The target is a bacterial methylmalonyl-CoA epimerase: MIKRVDHLGVAVPDLDGAVEVWRDVLGLELEGYETVADQGVRVAKLKAGDDIIELLEPMSADSPIAKFLGKRGAGMHHLCLEVDDLESTLARFKERGLALIDEVPRIGAGGHRIAFVHPRSTGGVLVELSELAS

The starting binder is a nanobody: EVQLQASGGGFVQPGGSLRLSCAASGADVDDGLTGWFRQAPGKEREFVSAILWFPIVVHYYADSVKGRFTISRDNSKNTVYLQMNSLRAEDTATYYCAWTDGFTPDGDWDYWGQGTQVTVSS

Computed backbone of the complex, before any changes:
Amino acid sequence: MIKRVDHLGVAVPDLDGAVEVWRDVLGLELEGYETVADQGVRVAKLKAGDDIIELLEPMSADSPIAKFLGKRGAGMHHLCLEVDDLESTLARFKERGLALIDEVPRIGAGGHRIAFVHPRSTGGVLVELSELAS
Amino acid sequence: EVQLQASGGGFVQPGGSLRLSCAASGADVDDGLTGWFRQAPGKEREFVSAILWFPIVVHYYADSVKGRFTISRDNSKNTVYLQMNSLRAEDTATYYCAWTDGFTPDGDWDYWGQGTQVTVSS
Repeated sequence: MIKRVDHLGVAVPDLDGAVEVWRDVLGLELEGYETVADQGVRVAKLKAGDDIIELLEPMSADSPIAKFLGKRGAGMHHLCLEVDDLESTLARFKERGLALIDEVPRIGAGGHRIAFVHPRSTGGVLVELSELAS
Repeated sequence: EVQLQASGGGFVQPGGSLRLSCAASGADVDDGLTGWFRQAPGKEREFVSAILWFPIVVHYYADSVKGRFTISRDNSKNTVYLQMNSLRAEDTATYYCAWTDGFTPDGDWDYWGQGTQVTVSS
């Protein structure tokens, strides 16, 4: 069962410049930075109240974020939804014919169990599913 | 048309290493899944490994090769590599690279390269 939006990911070509806009002009609170090495991205996490915006900068041309920027420009990259039971959610989505990139959970950044739904079956939105911590 | 050129096969003793290369041309293979299959004489072709790198990076491995094989890519060369370590006699096969515009290894694969032979023997 989907419980809430966990975060929105936004692809940007220049993380420091984007933080200046999102923190200093839009007024979001910068919580910190993170590197997601397996995706080749640097992340800035910003809060709007209880909600999280993640700004994603490619570390090199080998990051899929670099290809996203080249194809679509800077903009919204993915939506992360928190679920209470990842295995049962994936099983239901597979039965209903959703395009699952991950048919079984894997460990994401921060140690949470995650899985991705391909944008082909969600109207063009890359969807991340993240399991609620205990 | 997408064309795939596999190379890097050879003769190696058990415990040895080889690196296979799959060079692609004719389309942006980054819009799909690139993978490796193998077929030993008298056996069915089996999945070995695959990499999806867009919209996110995912690495897939058959259980028989996990921990020994590493799939990677070089975006600037439109090439996917299979690093094979700790090779065993049962890894002996013709290795094929393949590409699909899908996103999971258990779907249909649209394009296939010519095979490269890997022989592991003492």

The site includes a helical stretch of the target carrying Pro64, Lys67 and Phe68, a loop from Ala99 to Glu103, and a patch from Phe116 to Arg120. Nanobody residues are numbered sequentially, not by an antibody scheme. Every mutation is in the nanobody, and the residues it contacts are the target's. Nothing here has been tested at the bench, so all structures and effects on binding are computed.

Problem: The binder's Trp53 in CDR2 rests on Pro64 and Lys67, while Phe103 in CDR3 covers Ala99, Leu100, Ile101, His118 and Arg120. What do W53I and F103S do together?

Solution: The variant is a poorer predicted binder, so the start remains the working design. Ile53 only grazes the target. Ser103 hydrogen-bonds to the Leu100 backbone but packs against His118 alone. Lost nonpolar contact at either position could be responsible.

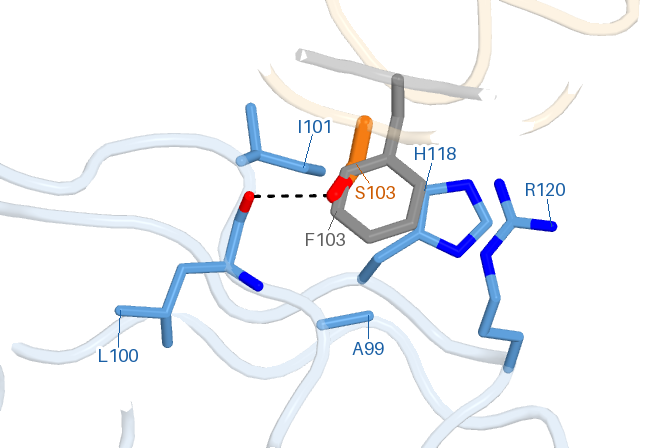
F103S beside target Ala99, Leu100, Ile101, His118 and Arg120, with the old side chain gray, the new one orange and the target blue. In every panel, a dashed line is a polar contact in that particular model; the text follows the consensus of the predictions, so the two can differ.

Problem: In CDR2, Phe54 lies against Pro64, Lys67 and Phe68, and Val58 brushes Ile101, Asp102 and Arg106. How do F54A and V58I fare?

Solution: The pair is predicted to be neutral and is not kept. Ala54 scarcely reaches Lys67, and Ile58 stays peripheral. The contacts do not explain why losing the ring is tolerated.

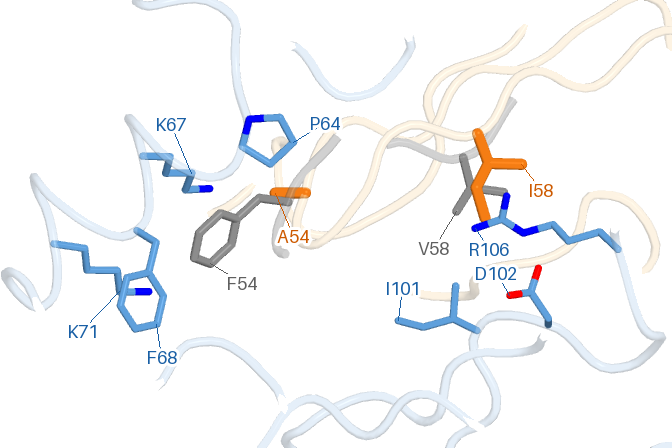
F54A and V58I with target Pro64, Lys67, Phe68, Ile101, Asp102 and Arg106.

Problem: Thr104 in CDR3 makes only glancing contact with Leu100 and Ile101. What follows from T104R?

Solution: A predicted gain makes this the working design. Arg104 hydrogen-bonds to the Ile101 backbone and forms a salt bridge with Glu103, packing against it too. Arginine's reach and positive charge probably suit this acidic end of the target loop.

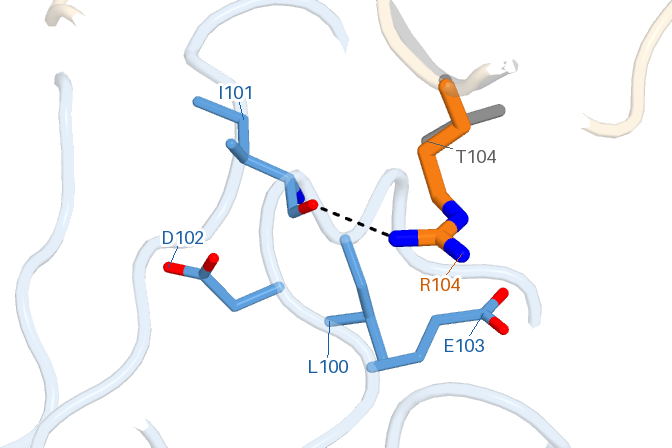
T104R beside target Leu100, Ile101, Asp102 and Glu103.

Problem: The binder's Asp101 in CDR3 makes a backbone hydrogen bond to Arg120, and Phe103 spans the surface from Ala99 to Arg120. What about D101R with F103L?

Solution: These are predicted to strengthen binding, and both are carried forward. Arg101 keeps the hydrogen bond and packs on Arg120 despite their like charges. Leu103 retains Ala99, Ile101 and His118. The added packing may outweigh the repulsion, but neither mutation can be credited alone.

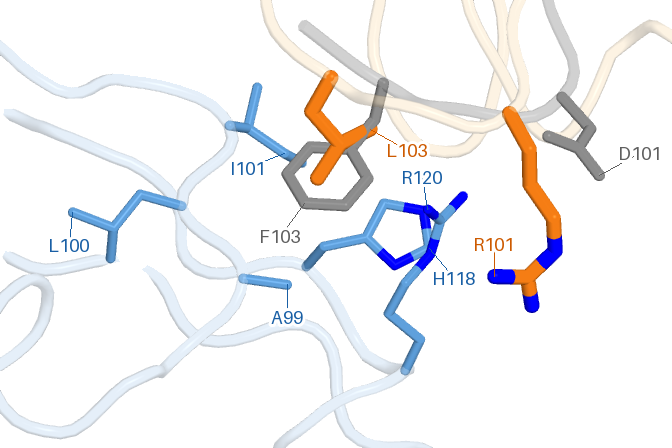
D101R and F103L with target Ala99, Ile101, His118 and Arg120.

Problem: Gly32 in CDR1 just reaches Arg120. In CDR2, Leu52 and Ile56 both press on Ile101, with Ile56 also meeting Phe116. What is the effect of G32Y, L52F and I56W?

Solution: The result is a large predicted loss, and all three are dropped. Tyr32 finds no stable partner, Phe52 adds His118, and Trp56 spreads across Gln39, Ile65, His77, Phe116 and Leu126. The binder's Pro55 loses Ile101 and His118, suggesting that the extra bulk unseats CDR2.

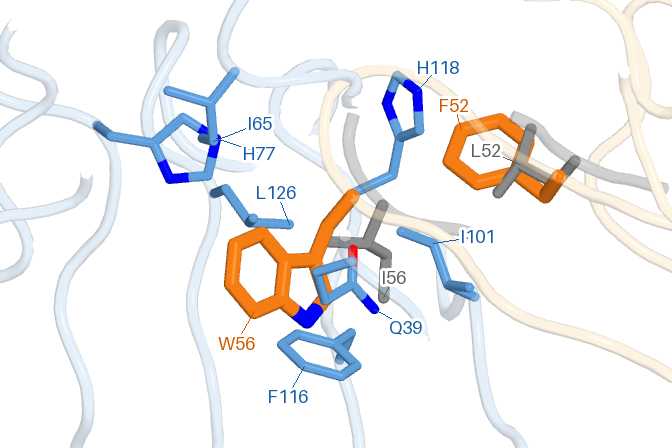
L52F and I56W among target Gln39, His77, Ile101, Phe116, His118 and Leu126.

Problem: Asp30 in CDR1 forms a salt bridge with Lys67, and Pro55 in CDR2 nestles against Ile101, His118, Pro119 and Leu126. How does the design respond to D30S and P55M?

Solution: The combination is predicted to be deleterious and is set aside. Ser30 trades the salt bridge for a hydrogen bond. Met55 keeps Leu126 but turns toward Phe68 and His77, while the binder's Phe54 leaves the Lys67 helix. Both the lost charge and the rearranged loop may contribute.

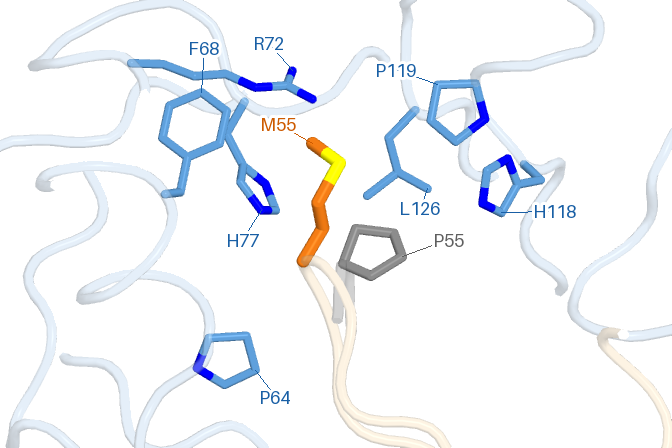
P55M with target Phe68, His77, His118, Pro119 and Leu126.

Problem: Arg101 leans on Arg120, and Leu103 touches Ala99, Ile101 and His118. Where do R101S and L103F lead?

Solution: Predicted binding weakens, so the working design stands. Phe103 regains Leu100 and Arg120, but Ser101 hardly touches Arg120. This hints that the long side chain at binder position 101 is useful, though the two positions again change together.

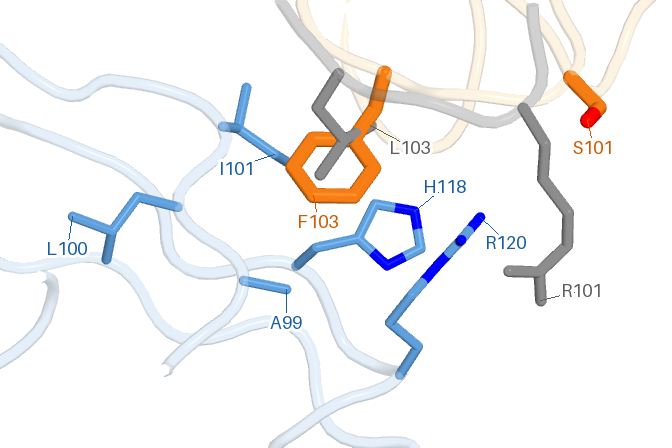
R101S and L103F beside target Ala99, Leu100, Ile101, His118 and Arg120.

Problem: Pro55 occupies the patch formed by Ile101, His118, Pro119 and Leu126. What does P55H do on its own?

Solution: It is predicted to destabilize the complex severely and is discarded. His55 leaves all four partners for Phe68 and His77, and the binder's Phe54 slips off Pro64 and Lys67. Proline's compact, rigid ring probably both fits the patch and shapes the loop.

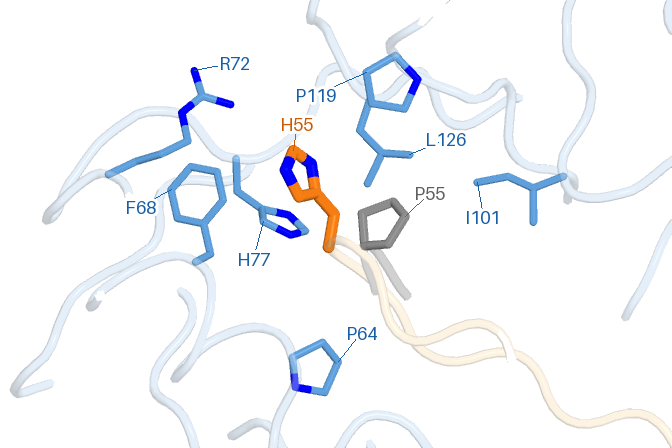
P55H with target Phe68, His77, Ile101, Pro119 and Leu126.

Problem: With Pro55 still on that patch, what does P55R do?

Solution: This variant is a poorer predicted binder and is not adopted. Arg55 keeps Pro119 and Leu126 and hydrogen-bonds to the Gly124 backbone, but it loses Ile101 and His118 and approaches the positive Arg72. The binder's Phe54 shifts again, so all three larger replacements appear to disturb the loop.

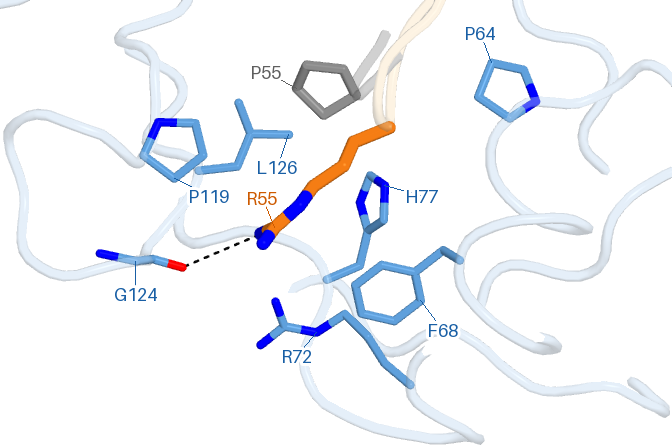
P55R with target Phe68, Arg72, His77, Pro119, Gly124 and Leu126.

Problem: Trp53 now lies along Asp62, Ser63, Pro64 and Lys67, and Phe54 meets Pro64, Lys67 and Phe68. Val57, also in CDR2, touches Gln39 and Pro64. How do W53F, F54Y and V57L compare?

Solution: The trio is predicted to be beneficial and joins the working design. Phe53 packs on the same four residues, Tyr54 exchanges Pro64 for Lys71, and Leu57 retains Pro64 and a backbone hydrogen bond to Gln39. These conservative swaps may refine the fit along the helix, where rings can lie against the lysines' hydrocarbon stems.

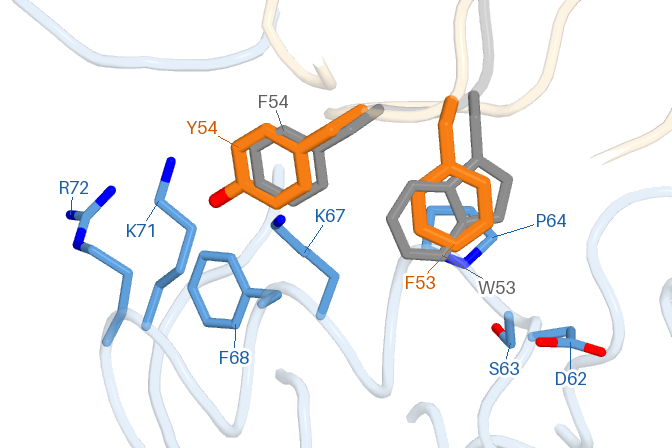
W53F and F54Y along target Asp62, Ser63, Pro64, Lys67, Phe68 and Lys71.

Problem: Phe53 covers Asp62 to Pro64 and Lys67, while Leu103 sits on Ala99, Ile101 and His118. What comes of F53P with L103G?

Solution: The predicted loss is large, and the variant is abandoned. It cannot be placed reliably on the target, so its contacts are unknown. Removing two hydrophobic anchors while altering backbone flexibility in both loops is a plausible cause.

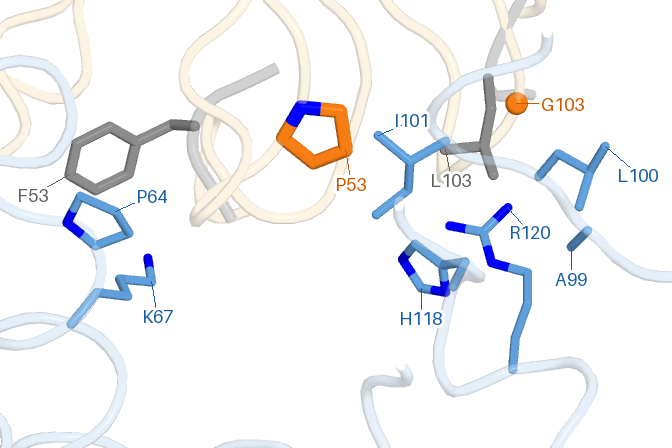
F53P and L103G laid onto the earlier design's pose, near target Pro64, Lys67, Ala99, Ile101 and His118.

Problem: Phe53 and Tyr54 together line the target from Asp62 to Lys71. What happens with F53R and Y54P?

Solution: They are predicted to weaken binding sharply, and neither is kept. Arg53 holds only Asp62, and Pro54 makes no lasting contact. Since alanine at 54 was tolerated earlier, the likelier causes are the lost ring at 53 or proline's constraint on the backbone.

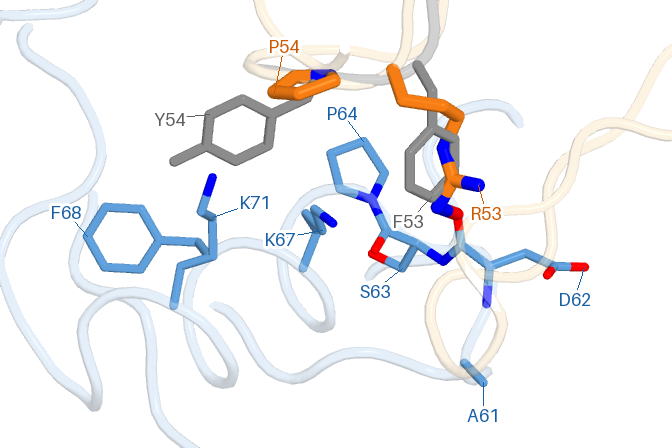
F53R and Y54P beside target Asp62, Pro64, Lys67, Phe68 and Lys71.

Problem: Neither Thr34 in CDR1 nor Trp109 in CDR3 consistently touches the target. What do T34M and W109Y do?

Solution: They are predicted to stabilize the complex, and both enter the working design. Neither new residue contacts the target steadily, though the binder's framework Asn75 now reaches Ala61. The contacts offer no clear explanation, but an indirect effect on loop shape is possible.

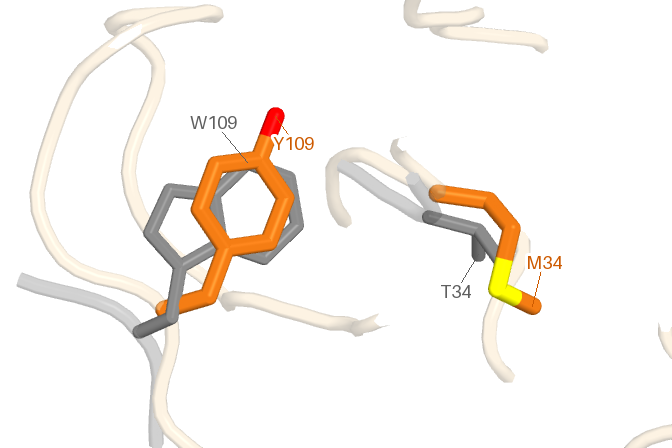
T34M and W109Y, with no target residue close enough to be drawn.

Problem: Asp30 packs against Lys67 and pairs with its charge. What is the effect of D30Q?

Solution: This is a predicted loss, so aspartate stays. Gln30 still packs on Lys67 and hydrogen-bonds to it, but the salt bridge disappears, as does the one from the binder's Asp28. Together with the serine variant, this suggests that negative charge matters here.

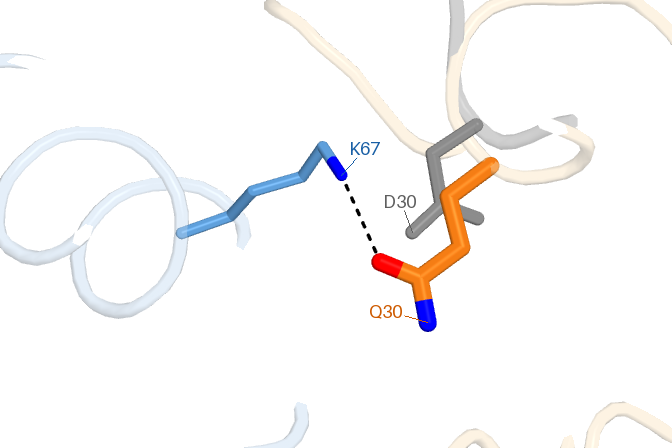
D30Q beside target Lys67.

Problem: Tyr54 contacts Lys67, Phe68 and Lys71, while Leu57 meets Pro64 and Gln39. How do Y54V and L57Y fare?

Solution: The variant is a much poorer predicted binder and is dropped. Tyr57 keeps leucine's contacts, but Val54 moves onto the patch Pro55 held, and the binder's Phe53 loses Asp62 and Ser63. CDR2 seems to slip out of position, which either mutation could cause.

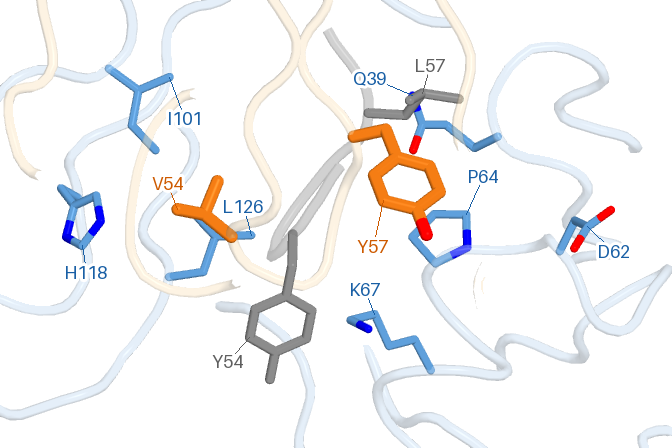
Y54V and L57Y with target Gln39, Pro64, Lys67, Ile101, His118 and Leu126.

The best design carries T34M, W53F, F54Y, V57L, D101R, F103L, T104R and W109Y. It is a far better predicted binder than the start, with a confidently modelled interface.

Its sequence is: EVQLQASGGGFVQPGGSLRLSCAASGADVDDGLMGWFRQAPGKEREFVSAILFYPILVHYYADSVKGRFTISRDNSKNTVYLQMNSLRAEDTATYYCAWTRGLRPDGDYDYWGQGTQVTVSS

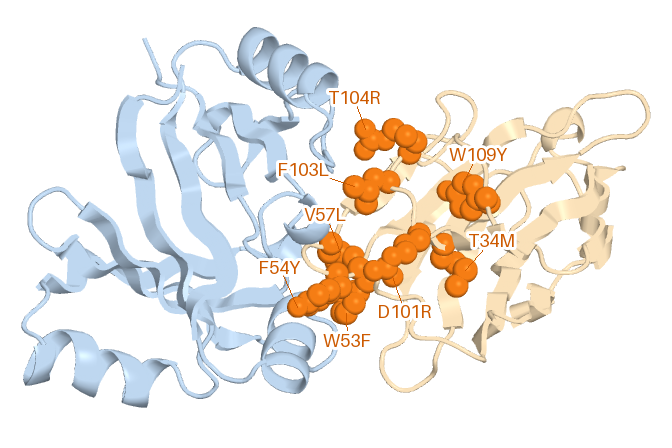
The final complex, with the target pale blue, the binder pale orange and the side chains that differ from the start as orange spheres.

Against this target, the predictions favor a hydrophobic CDR2 that holds its shape. That means an aromatic ring at binder position 53 along target Pro64 and Lys67, and proline at 55 against Ile101, Pro119 and Leu126. Aliphatic side chains at 52, 56 and 57 complete the surface. Tyrosine suits 54, although a ring there does not appear essential.

Around this core, they favor aspartate at binder position 30 for target Lys67, arginine at 104 for Glu103, and a hydrophobic residue at 103 for Ala99, Ile101 and His118. Arginine at 101, lying on Arg120, has more tentative support. The changes to avoid are larger residues at 55, neutralizing 30 and, judging from combined mutations, bulky rings at 52, 56 or 57, new prolines at 53 or 54, and very small side chains at 103.